Mutating a nanobody against a glutaredoxin domain

The target is a glutaredoxin domain-containing protein from Candidatus Comchoanobacteraceae. Its site is a patch of loops and helices beside the Cys-Pro-Tyr-Cys motif.

Target sequence: MSVKIVLYSKSHCPYCVYAANLLNDLNLSFEEVKLKNDYEAIQALVERTGMRTLPQIFINDQLIGGYDDLKGLHDSGELSKMVS

Starting nanobody sequence: QVQLQESGGGLVQPGGSLRLSCAASGLTDSIARSGWFRQAPGKEREFVAMIRWESGRTDYADSVKGRFTISRDNGKNTVYLQMDSLKPEDTAVYYCAADFFLSDNPEDPLVYDSWGQGTQVTVSS

Backbone model:
Amino acid sequence: MSVKIVLYSKSHCPYCVYAANLLNDLNLSFEEVKLKNDYEAIQALVERTGMRTLPQIFINDQLIGGYDDLKGLHDSGELSKMVS
Amino acid sequence: QVQLQESGGGLVQPGGSLRLSCAASGLTDSIARSGWFRQAPGKEREFVAMIRWESGRTDYADSVKGRFTISRDNGKNTVYLQMDSLKPEDTAVYYCAADFFLSDNPEDPLVYDSWGQGTQVTVSS
């Protein structure tokens, strides 16, 4: 029944805040991983995803993308199905 | 880890030229963008120029457009700042910086993850 959501973020990232706010507004629990000064974690994330932007959002270990992707899934109703 | 080392600063007369270098070492494949900033005594650190590592896209502060050129040598992990037509107001410590993500404002020093120690540029008659 529980869903695993992970949000990769850093300080001074407005879209990271928007993503966290959306998840909180929907009462969805998530783990936030802050990437400041953890160069090995940063490199591993970029190698894993190929994305050079933040946030990067995973649902059940599947990369969803960034804030625009999360917002799109919410607006279409697909996010509700993925987390139920 | 990424380490940055600036070089090429010095004393120059108004109208002169200098070329600054910023050598990057360590996990340099993580770098998405480099920037140059400068800080005069008693002033805040201000944006000078940036370059994206993959695309080579550049941007400049208005005060240096047409006089300064940022570039990168793909075969070396080195970013350069060519400074022409130097003025006394260009006197400052120049810092290079590196950022691992492109989602933030490149002119804001707080978004950069790694910094060099700085190199002094003095423009004096």
């Amino acid at each position: 029944m529980s869903v695993k959501i992970v949000l990769y973020s850093k300080s001074h990232c407005p879209y990271c805040v928007y993503a966290a706010n959306l998840l909180n507004d929907l009462n969805l629990s998530f783990e936030e991983v802050k990437l400041k000064n953890d160069y090995e974690a940063i490199q591993a994330l970029v190698e894993r995803t190929g994305m050079r932007t933040l946030p990067q959002i995973f649902i059940n270990d599947q990369l969803i993308g960034g804030y625009d992707d999360l917002k799109g899934l919410h607006d279409s109703g697909e996010l509700s199905k993925m987390v139920s | 880890q990424v380490q940055l080392q600036e070089s090429g600063g010095g004393l120059v007369q108004p109208g002169g030229s200098l070329r600054l270098s910023c050598a990057a070492s360590g996990l340099t494949d993580s770098i998405a963008r480099s920037g140059w900033f400068r800080q005069a005594p008693g002033k805040e650190r201000e944006f000078v120029a940036m370059i994206r590592w993959e695309s080579g896209r550049t941007d400049y502060a208005d005060s240096v457009k047409g006089r300064f050129t940022i570039s990168r040598d793909n075969g070396k992990n080195t970013v350069y700042l060519q400074m022409d037509s130097l003025k006394p107001e260009d006197t400052a410590v120049y810092y290079c910086a590196a950022d691992f993500f492109l989602s933030d404002n490149p002119e804001d020093p707080l978004v950069y993850d790694s910094w060099g120690q700085g190199t002094q540029v003095t423009v004096s008659s």

Residues are numbered sequentially along each chain, not by an antibody scheme. Every structure and binding outcome here is computed rather than measured. Each variant is built on, and compared with, the incumbent, the best design so far. Mutations are always in the binder, which starts without a reliably modelled position on the target.

1. Problem: Does Leu110→Glu in CDR3 leave predicted binding unchanged? Solution: Yes, it is about the same, and the incumbent stays. Replacing a hydrophobic side chain with an acid still leaves the binder without a dependable placement.

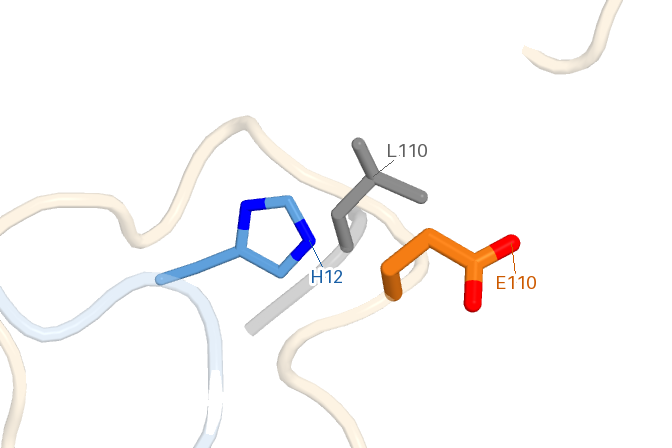
Leu110→Glu near target His12, with the old side chain gray, the new one orange and target residues blue. Dashes in these pictures mark polar contacts in a single prediction; the text goes by what most predictions agree on, which may be fewer bonds.

2. Problem: Is the interaction likely to be reinforced by Ile31→Asp/Val111→Glu/Asp113→Leu? Solution: No, it is likely undermined, and the set is discarded. Two acids enter and one leaves across CDR1 and CDR3, but neither design docks convincingly, so no contact explains the decline.

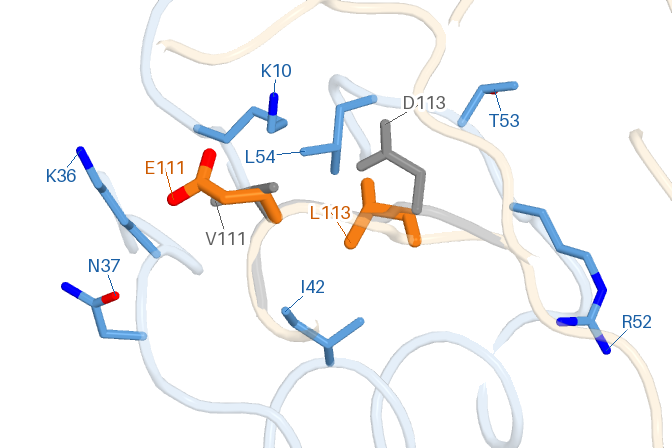
Val111→Glu/Asp113→Leu near target Lys10, Lys36 and Asn37, with the old binder laid onto the new pose.

3. Problem: State how Ala32→Glu in CDR1 alters the interaction. Solution: The predicted interaction is diminished, so alanine stays. Glutamate adds length and charge, but the binder's position remains too uncertain to say what it meets.

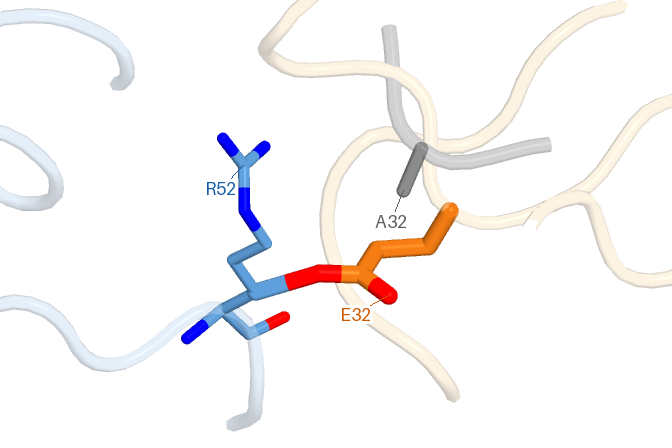
Ala32→Glu near target Arg52.

4. Problem: Does Ser30→Gln/Ala32→Trp/Ser114→Val leave binding unchanged? Solution: No, predicted binding goes down, and none is kept. All three side chains grow, yet no clear binding mode emerges, and their effects cannot be separated.

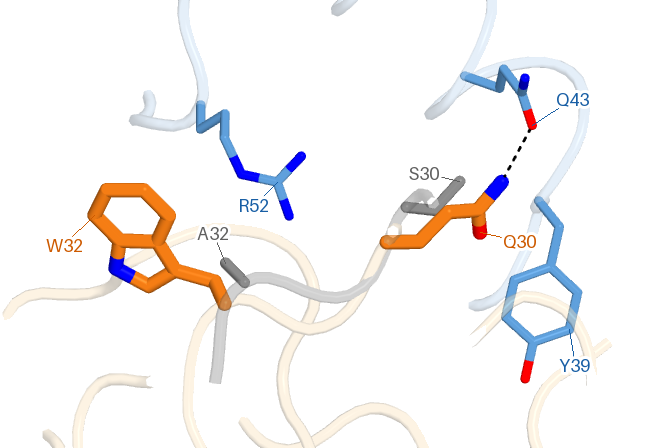
Ser30→Gln/Ala32→Trp near target Tyr39, Gln43 and Arg52.

5. Problem: Is the interaction likely to be reinforced by Phe101→His in CDR3? Solution: No, it is likely undermined, and phenylalanine stays. Histidine offers a smaller, more polar ring, though there are no trustworthy contacts to show why that matters.

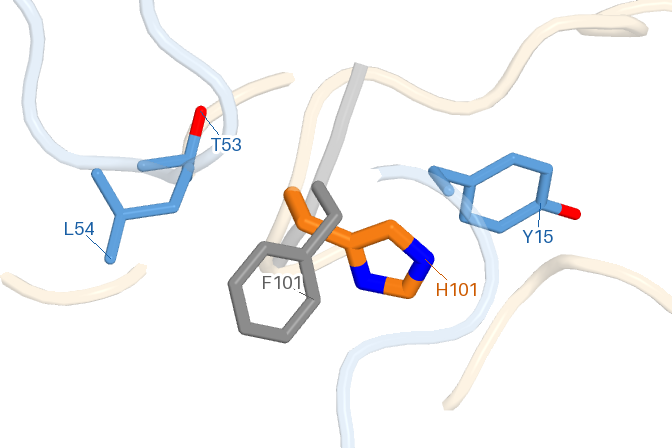
Phe101→His near target Tyr15, Thr53 and Leu54, with the old binder laid onto the new pose.

6. Problem: State how Phe100→Pro in CDR3 alters the interaction. Solution: The predicted interaction is enhanced, and this variant becomes the incumbent. The binder now has a well-defined position, with Pro100 resting against target Tyr39 and Ile42 and its backbone hydrogen-bonding to target Arg52. Proline restricts backbone rotation, so it may hold CDR3 in a shape that fits.

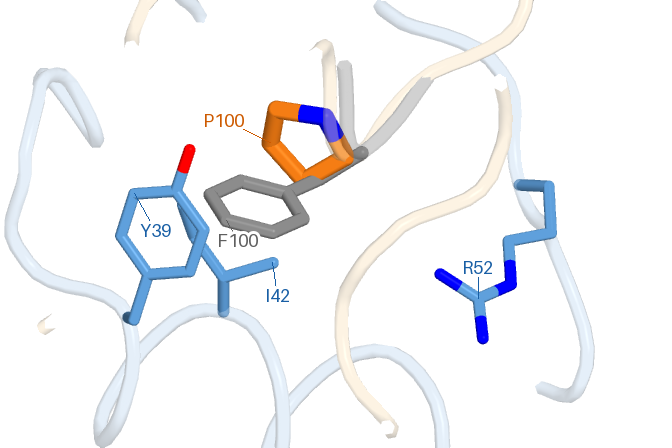
Phe100→Pro with target Tyr39, Ile42 and Arg52.

7. Problem: Does Ser30→Asp/Asp99→Lys/Phe101→Pro leave binding unchanged? Solution: No, predicted binding falls sharply, and the incumbent stands. In the incumbent, Ser30 touches target Tyr39 and Arg52, Asp99 forms a salt bridge with target Lys10, and Phe101 lies against target Leu35, Ile42, Arg52, Thr53 and Leu54. The variant has no settled placement. Reversing the charge beside Lys10 and removing the aromatic ring are both plausible causes.

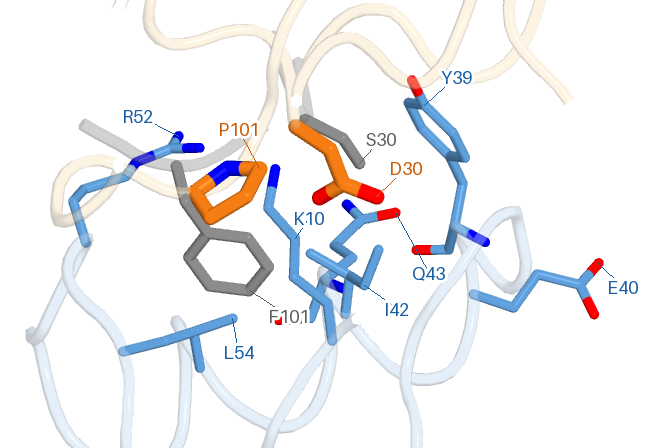
Ser30→Asp/Phe101→Pro near target Tyr39, Ile42, Arg52 and Leu54, with the variant laid onto the earlier pose.

8. Problem: Is the interaction likely to be reinforced by Ala32→Leu? Solution: No, it is likely undermined badly, so alanine stays. Ala32 sits against target Arg52, and with leucine the model no longer docks reliably. There may be room for little more than a methyl group.

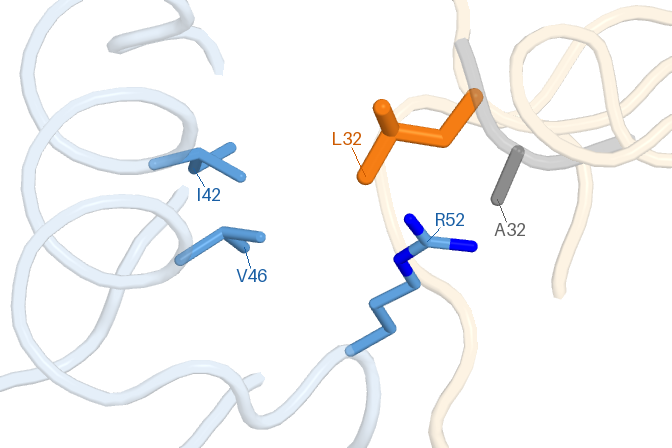
Ala32→Leu near target Ile42, Val46 and Arg52.

9. Problem: State how Asp99→Val/Leu102→Asp/Asp113→Ile alters the interaction. Solution: The predicted interaction is greatly diminished, and the set is dropped. In the incumbent, both aspartates pair with target Lys10, while Leu102 leans on target Arg52 and shares a backbone hydrogen bond with it. The variant's position becomes uncertain. Losing both salt bridges could explain this, although Asp102 may contribute.

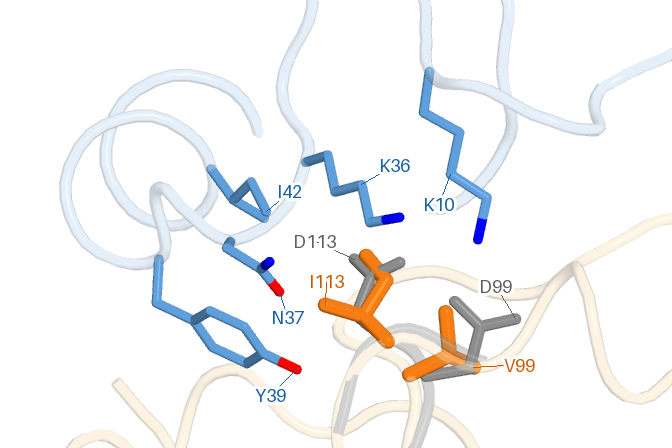
Asp99→Val/Asp113→Ile near target Lys10, Asn37 and Tyr39, with the variant laid onto the earlier pose.

10. Problem: Does Ala32→Gln leave binding unchanged? Solution: No, predicted binding goes down, and alanine stays again. Where alanine meets target Arg52, glutamine yields no dependable arrangement. Acidic, hydrophobic and neutral polar replacements have each fared worse, suggesting that size is the obstacle.

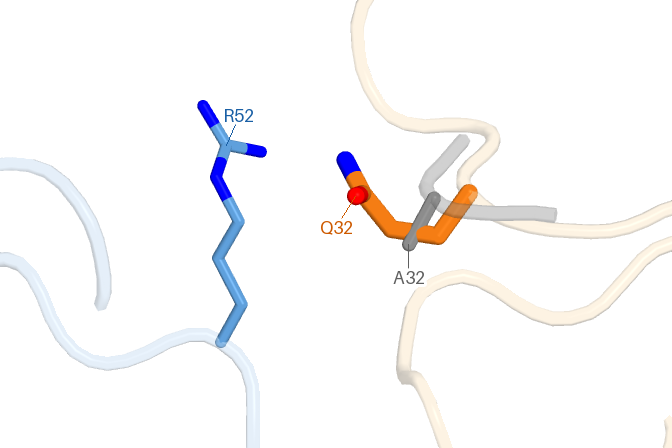
Ala32→Gln near target Arg52.

11. Problem: Is the interaction likely to be reinforced by Ser30→Leu/Leu102→Ile/Leu110→Gly? Solution: Yes, it is likely reinforced greatly, giving a new incumbent. Leu30 keeps serine's contacts with target Tyr39 and Arg52 and also reaches target Gln43. Ile102 preserves leucine's hold on Arg52. Position 110 exchanges packing against target His12 for a backbone hydrogen bond to target Lys36, perhaps helped by glycine's flexibility. These gains seem to outweigh small packing losses at binder Leu27 and Pro100, but no mutation can be credited alone.

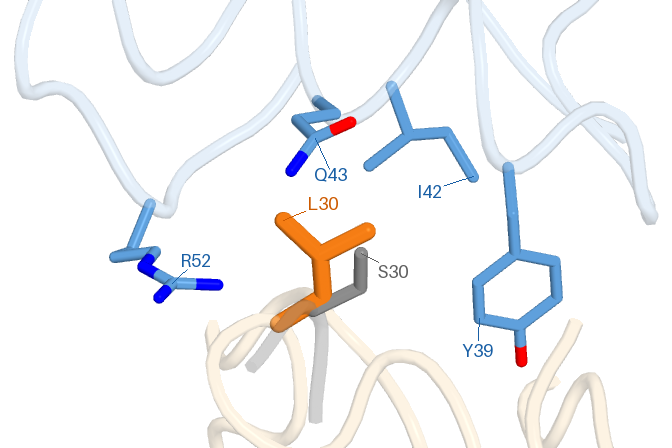
Ser30→Leu with target Tyr39, Ile42, Gln43 and Arg52.

12. Problem: State how Phe101→His alters the interaction in this incumbent. Solution: The predicted interaction is greatly diminished, and phenylalanine stays. Its ring occupies a largely nonpolar patch that includes target Leu35, Ile42 and Leu54, whereas the histidine variant cannot be placed with confidence. Burying polar ring nitrogens there is probably costly.

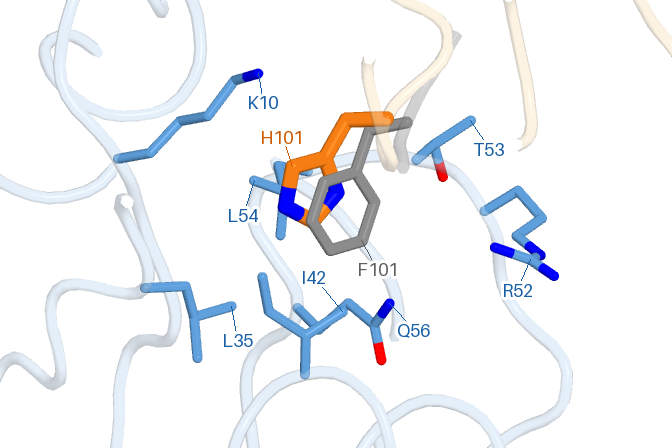
Phe101→His near target Leu35, Ile42, Arg52 and Leu54, with the variant laid onto the earlier pose.

13. Problem: Does Leu27→Phe in CDR1 leave predicted binding unchanged? Solution: Yes, it is about the same, so the incumbent keeps leucine. Phenylalanine retains the contact with target Tyr39 and adds one with target Glu40. An extra contact need not bring an advantage.

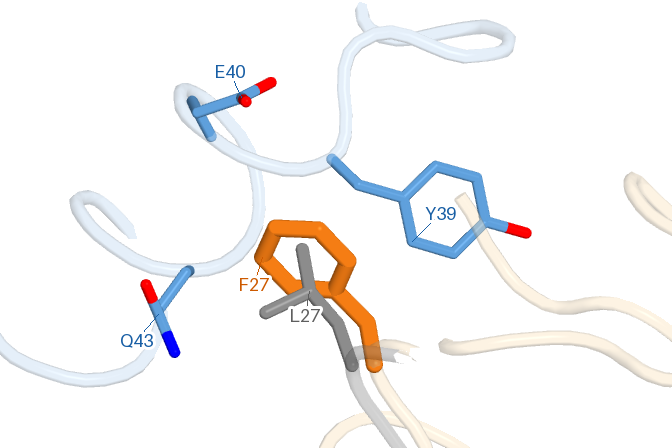
Leu27→Phe with target Tyr39, Glu40 and Gln43.

14. Problem: Is the interaction likely to be reinforced by Leu27→Ala/Pro100→Val/Asp113→Leu? Solution: No, it is likely undermined severely, and the set is discarded. Ala27 falls short of target Tyr39, while Val100 keeps proline's contacts and adds Tyr39. Leu113 also meets Tyr39 but gives up aspartate's salt bridge to target Lys10 and hydrogen bond to the target Asn37 backbone. Binder Gly110 loses its hydrogen bond, and Ile102 its packing. Nonpolar contact seems a poor substitute for those polar links, though losing proline's rigidity may matter too.

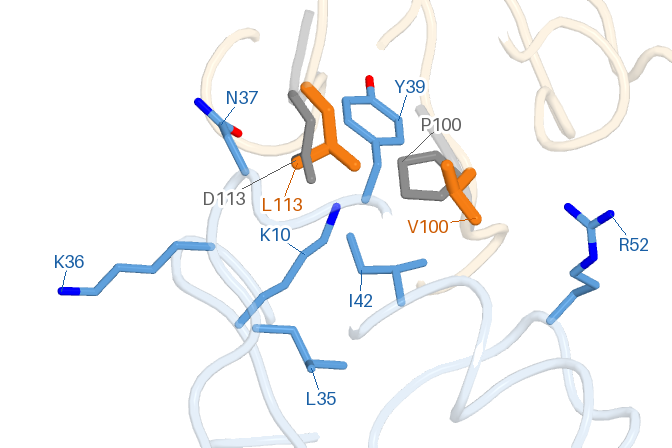
Pro100→Val/Asp113→Leu with target Lys10, Asn37, Tyr39, Ile42 and Arg52.

15. Problem: State how Pro100→Arg alters the interaction. Solution: The predicted interaction is greatly diminished, so proline stays. Arginine keeps the contacts with target Ile42 and Arg52 and adds Tyr39, and neighbouring binder residues gain some contacts and lose others. Notably, binder Asp99 loses its salt bridge to target Lys10. A flexible, positive residue may unsettle the loop on this already basic surface.

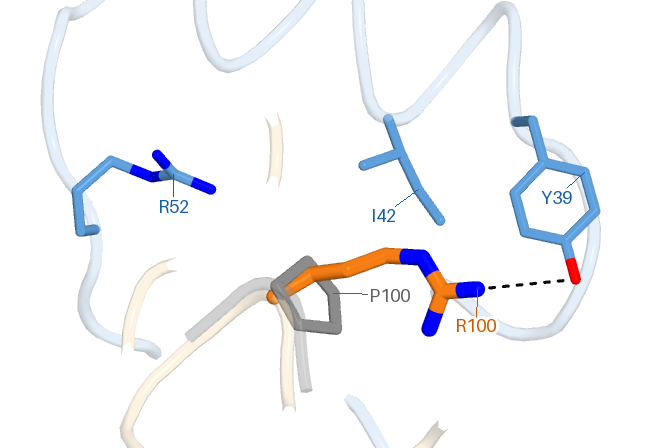
Pro100→Arg with target Tyr39, Ile42 and Arg52.

16. Problem: Does Asp104→Leu in CDR3 leave binding unchanged? Solution: No, predicted binding goes up, and this variant takes over. Aspartate touches target Cys13, while leucine touches both Cys13 and Lys10, although binder Gln1 and Leu27 slip away from target Tyr39. This aspartate makes no salt bridge, so a nonpolar replacement may avoid the cost of stripping water from an unpaired charge.

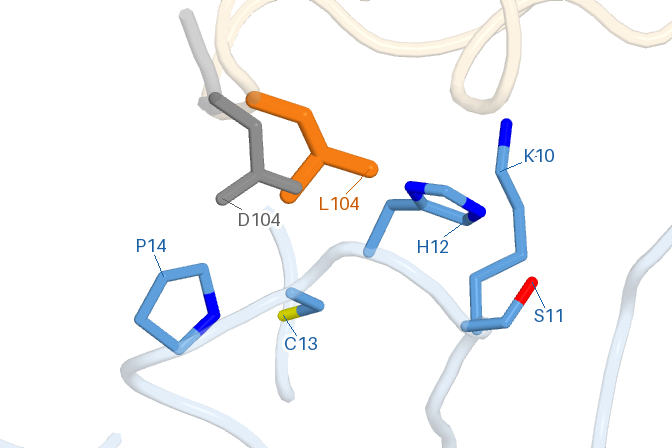
Asp104→Leu with target Lys10, His12, Cys13 and Pro14.

17. Problem: Is the interaction likely to be reinforced by Asp29→Tyr/Arg33→Thr/Leu104→Pro? Solution: Yes, it is likely reinforced, and all three are carried forward. Tyr29 keeps the backbone hydrogen bond to target Arg52 and adds packing and a hydrogen bond with target Gln43. Position 33 has no lasting contact either way. Pro104 meets target Tyr15 in place of Lys10 and Cys13. Binder Asn105 gains target His12 and Pro14, and Leu30 gains target Val46, while binder Val2 and Ser103 lose contacts. Both loops seem to settle differently, so the credit stays with the set.

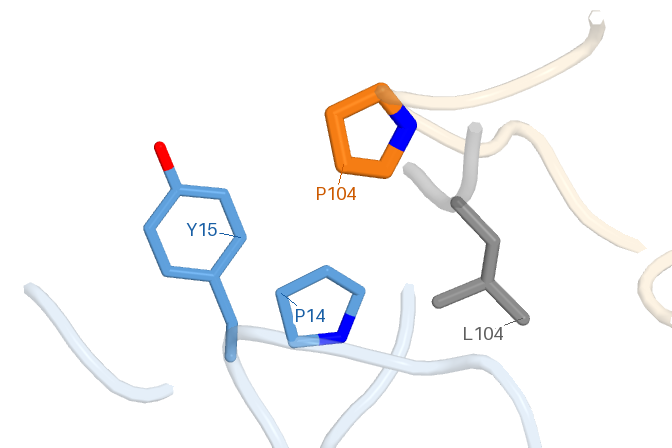
Leu104→Pro with target Pro14 and Tyr15, with the old binder laid onto the new pose.

18. Problem: State how Phe101→Leu alters the interaction. Solution: The predicted interaction is greatly diminished, and phenylalanine stays. Leucine still reaches target Ile42, Arg52 and Leu54 but misses Lys10 and Leu35. The binder gains contacts with target Tyr39, yet Tyr29 loses its bond to Arg52 and Leu30 leaves target Val46. Taken with the histidine result, this suggests the patch needs a ring that is both large and nonpolar.

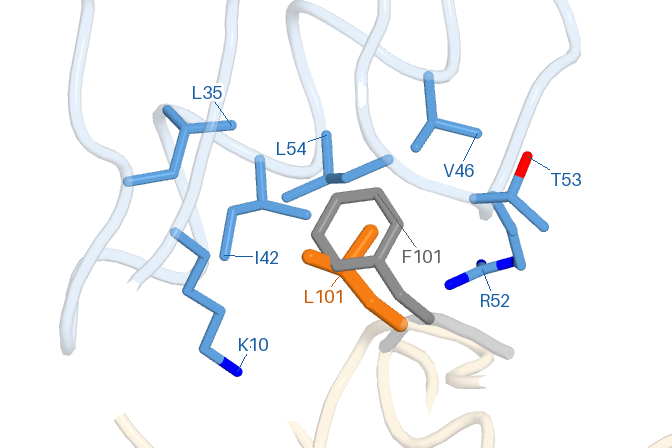
Phe101→Leu with target Lys10, Leu35, Ile42, Arg52 and Leu54.

The best design overall is variant 17, carrying Asp29→Tyr/Ser30→Leu/Arg33→Thr/Phe100→Pro/Leu102→Ile/Asp104→Pro/Leu110→Gly. It is predicted to bind far better than the start, through a confidently modelled interface.

Final sequence: QVQLQESGGGLVQPGGSLRLSCAASGLTYLIATSGWFRQAPGKEREFVAMIRWESGRTDYADSVKGRFTISRDNGKNTVYLQMDSLKPEDTAVYYCAADPFISPNPEDPGVYDSWGQGTQVTVSS

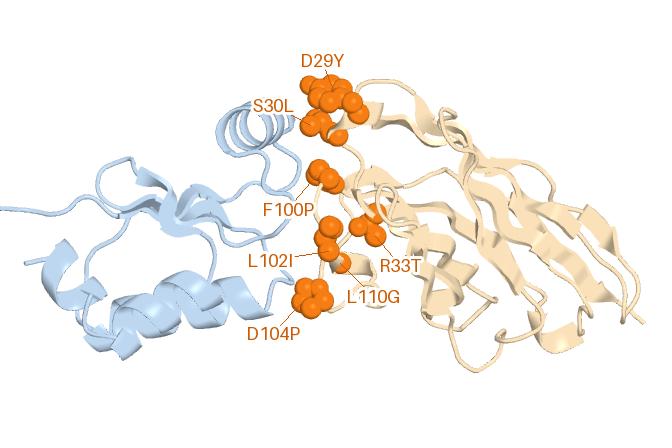
The final complex, with the target pale blue, the binder pale orange and side chains that differ from the start shown as orange spheres.

What does this target want from a binder? The predictions favor a CDR3 core of rigid Pro100 against target Ile42, aromatic Phe101 among target Leu35, Ile42 and Leu54, and acidic Asp99 and Asp113 paired with target Lys10. Target Arg52 is held by backbone hydrogen bonds from binder positions 29, 30, 100 and 102, so loop shape probably matters as much as side chains.

Around that core, they favor a nonpolar residue at binder position 104, near the target's cysteine motif. Tyr29 and Leu30 against the target's Gln43 helix, along with Ile102 and Gly110, also belong to the preferred design, though each is supported only as part of a set. The changes to avoid are enlarging Ala32, putting arginine at 100, making residue 101 smaller or more polar and, on the evidence of combined mutations, removing the acids that face Lys10.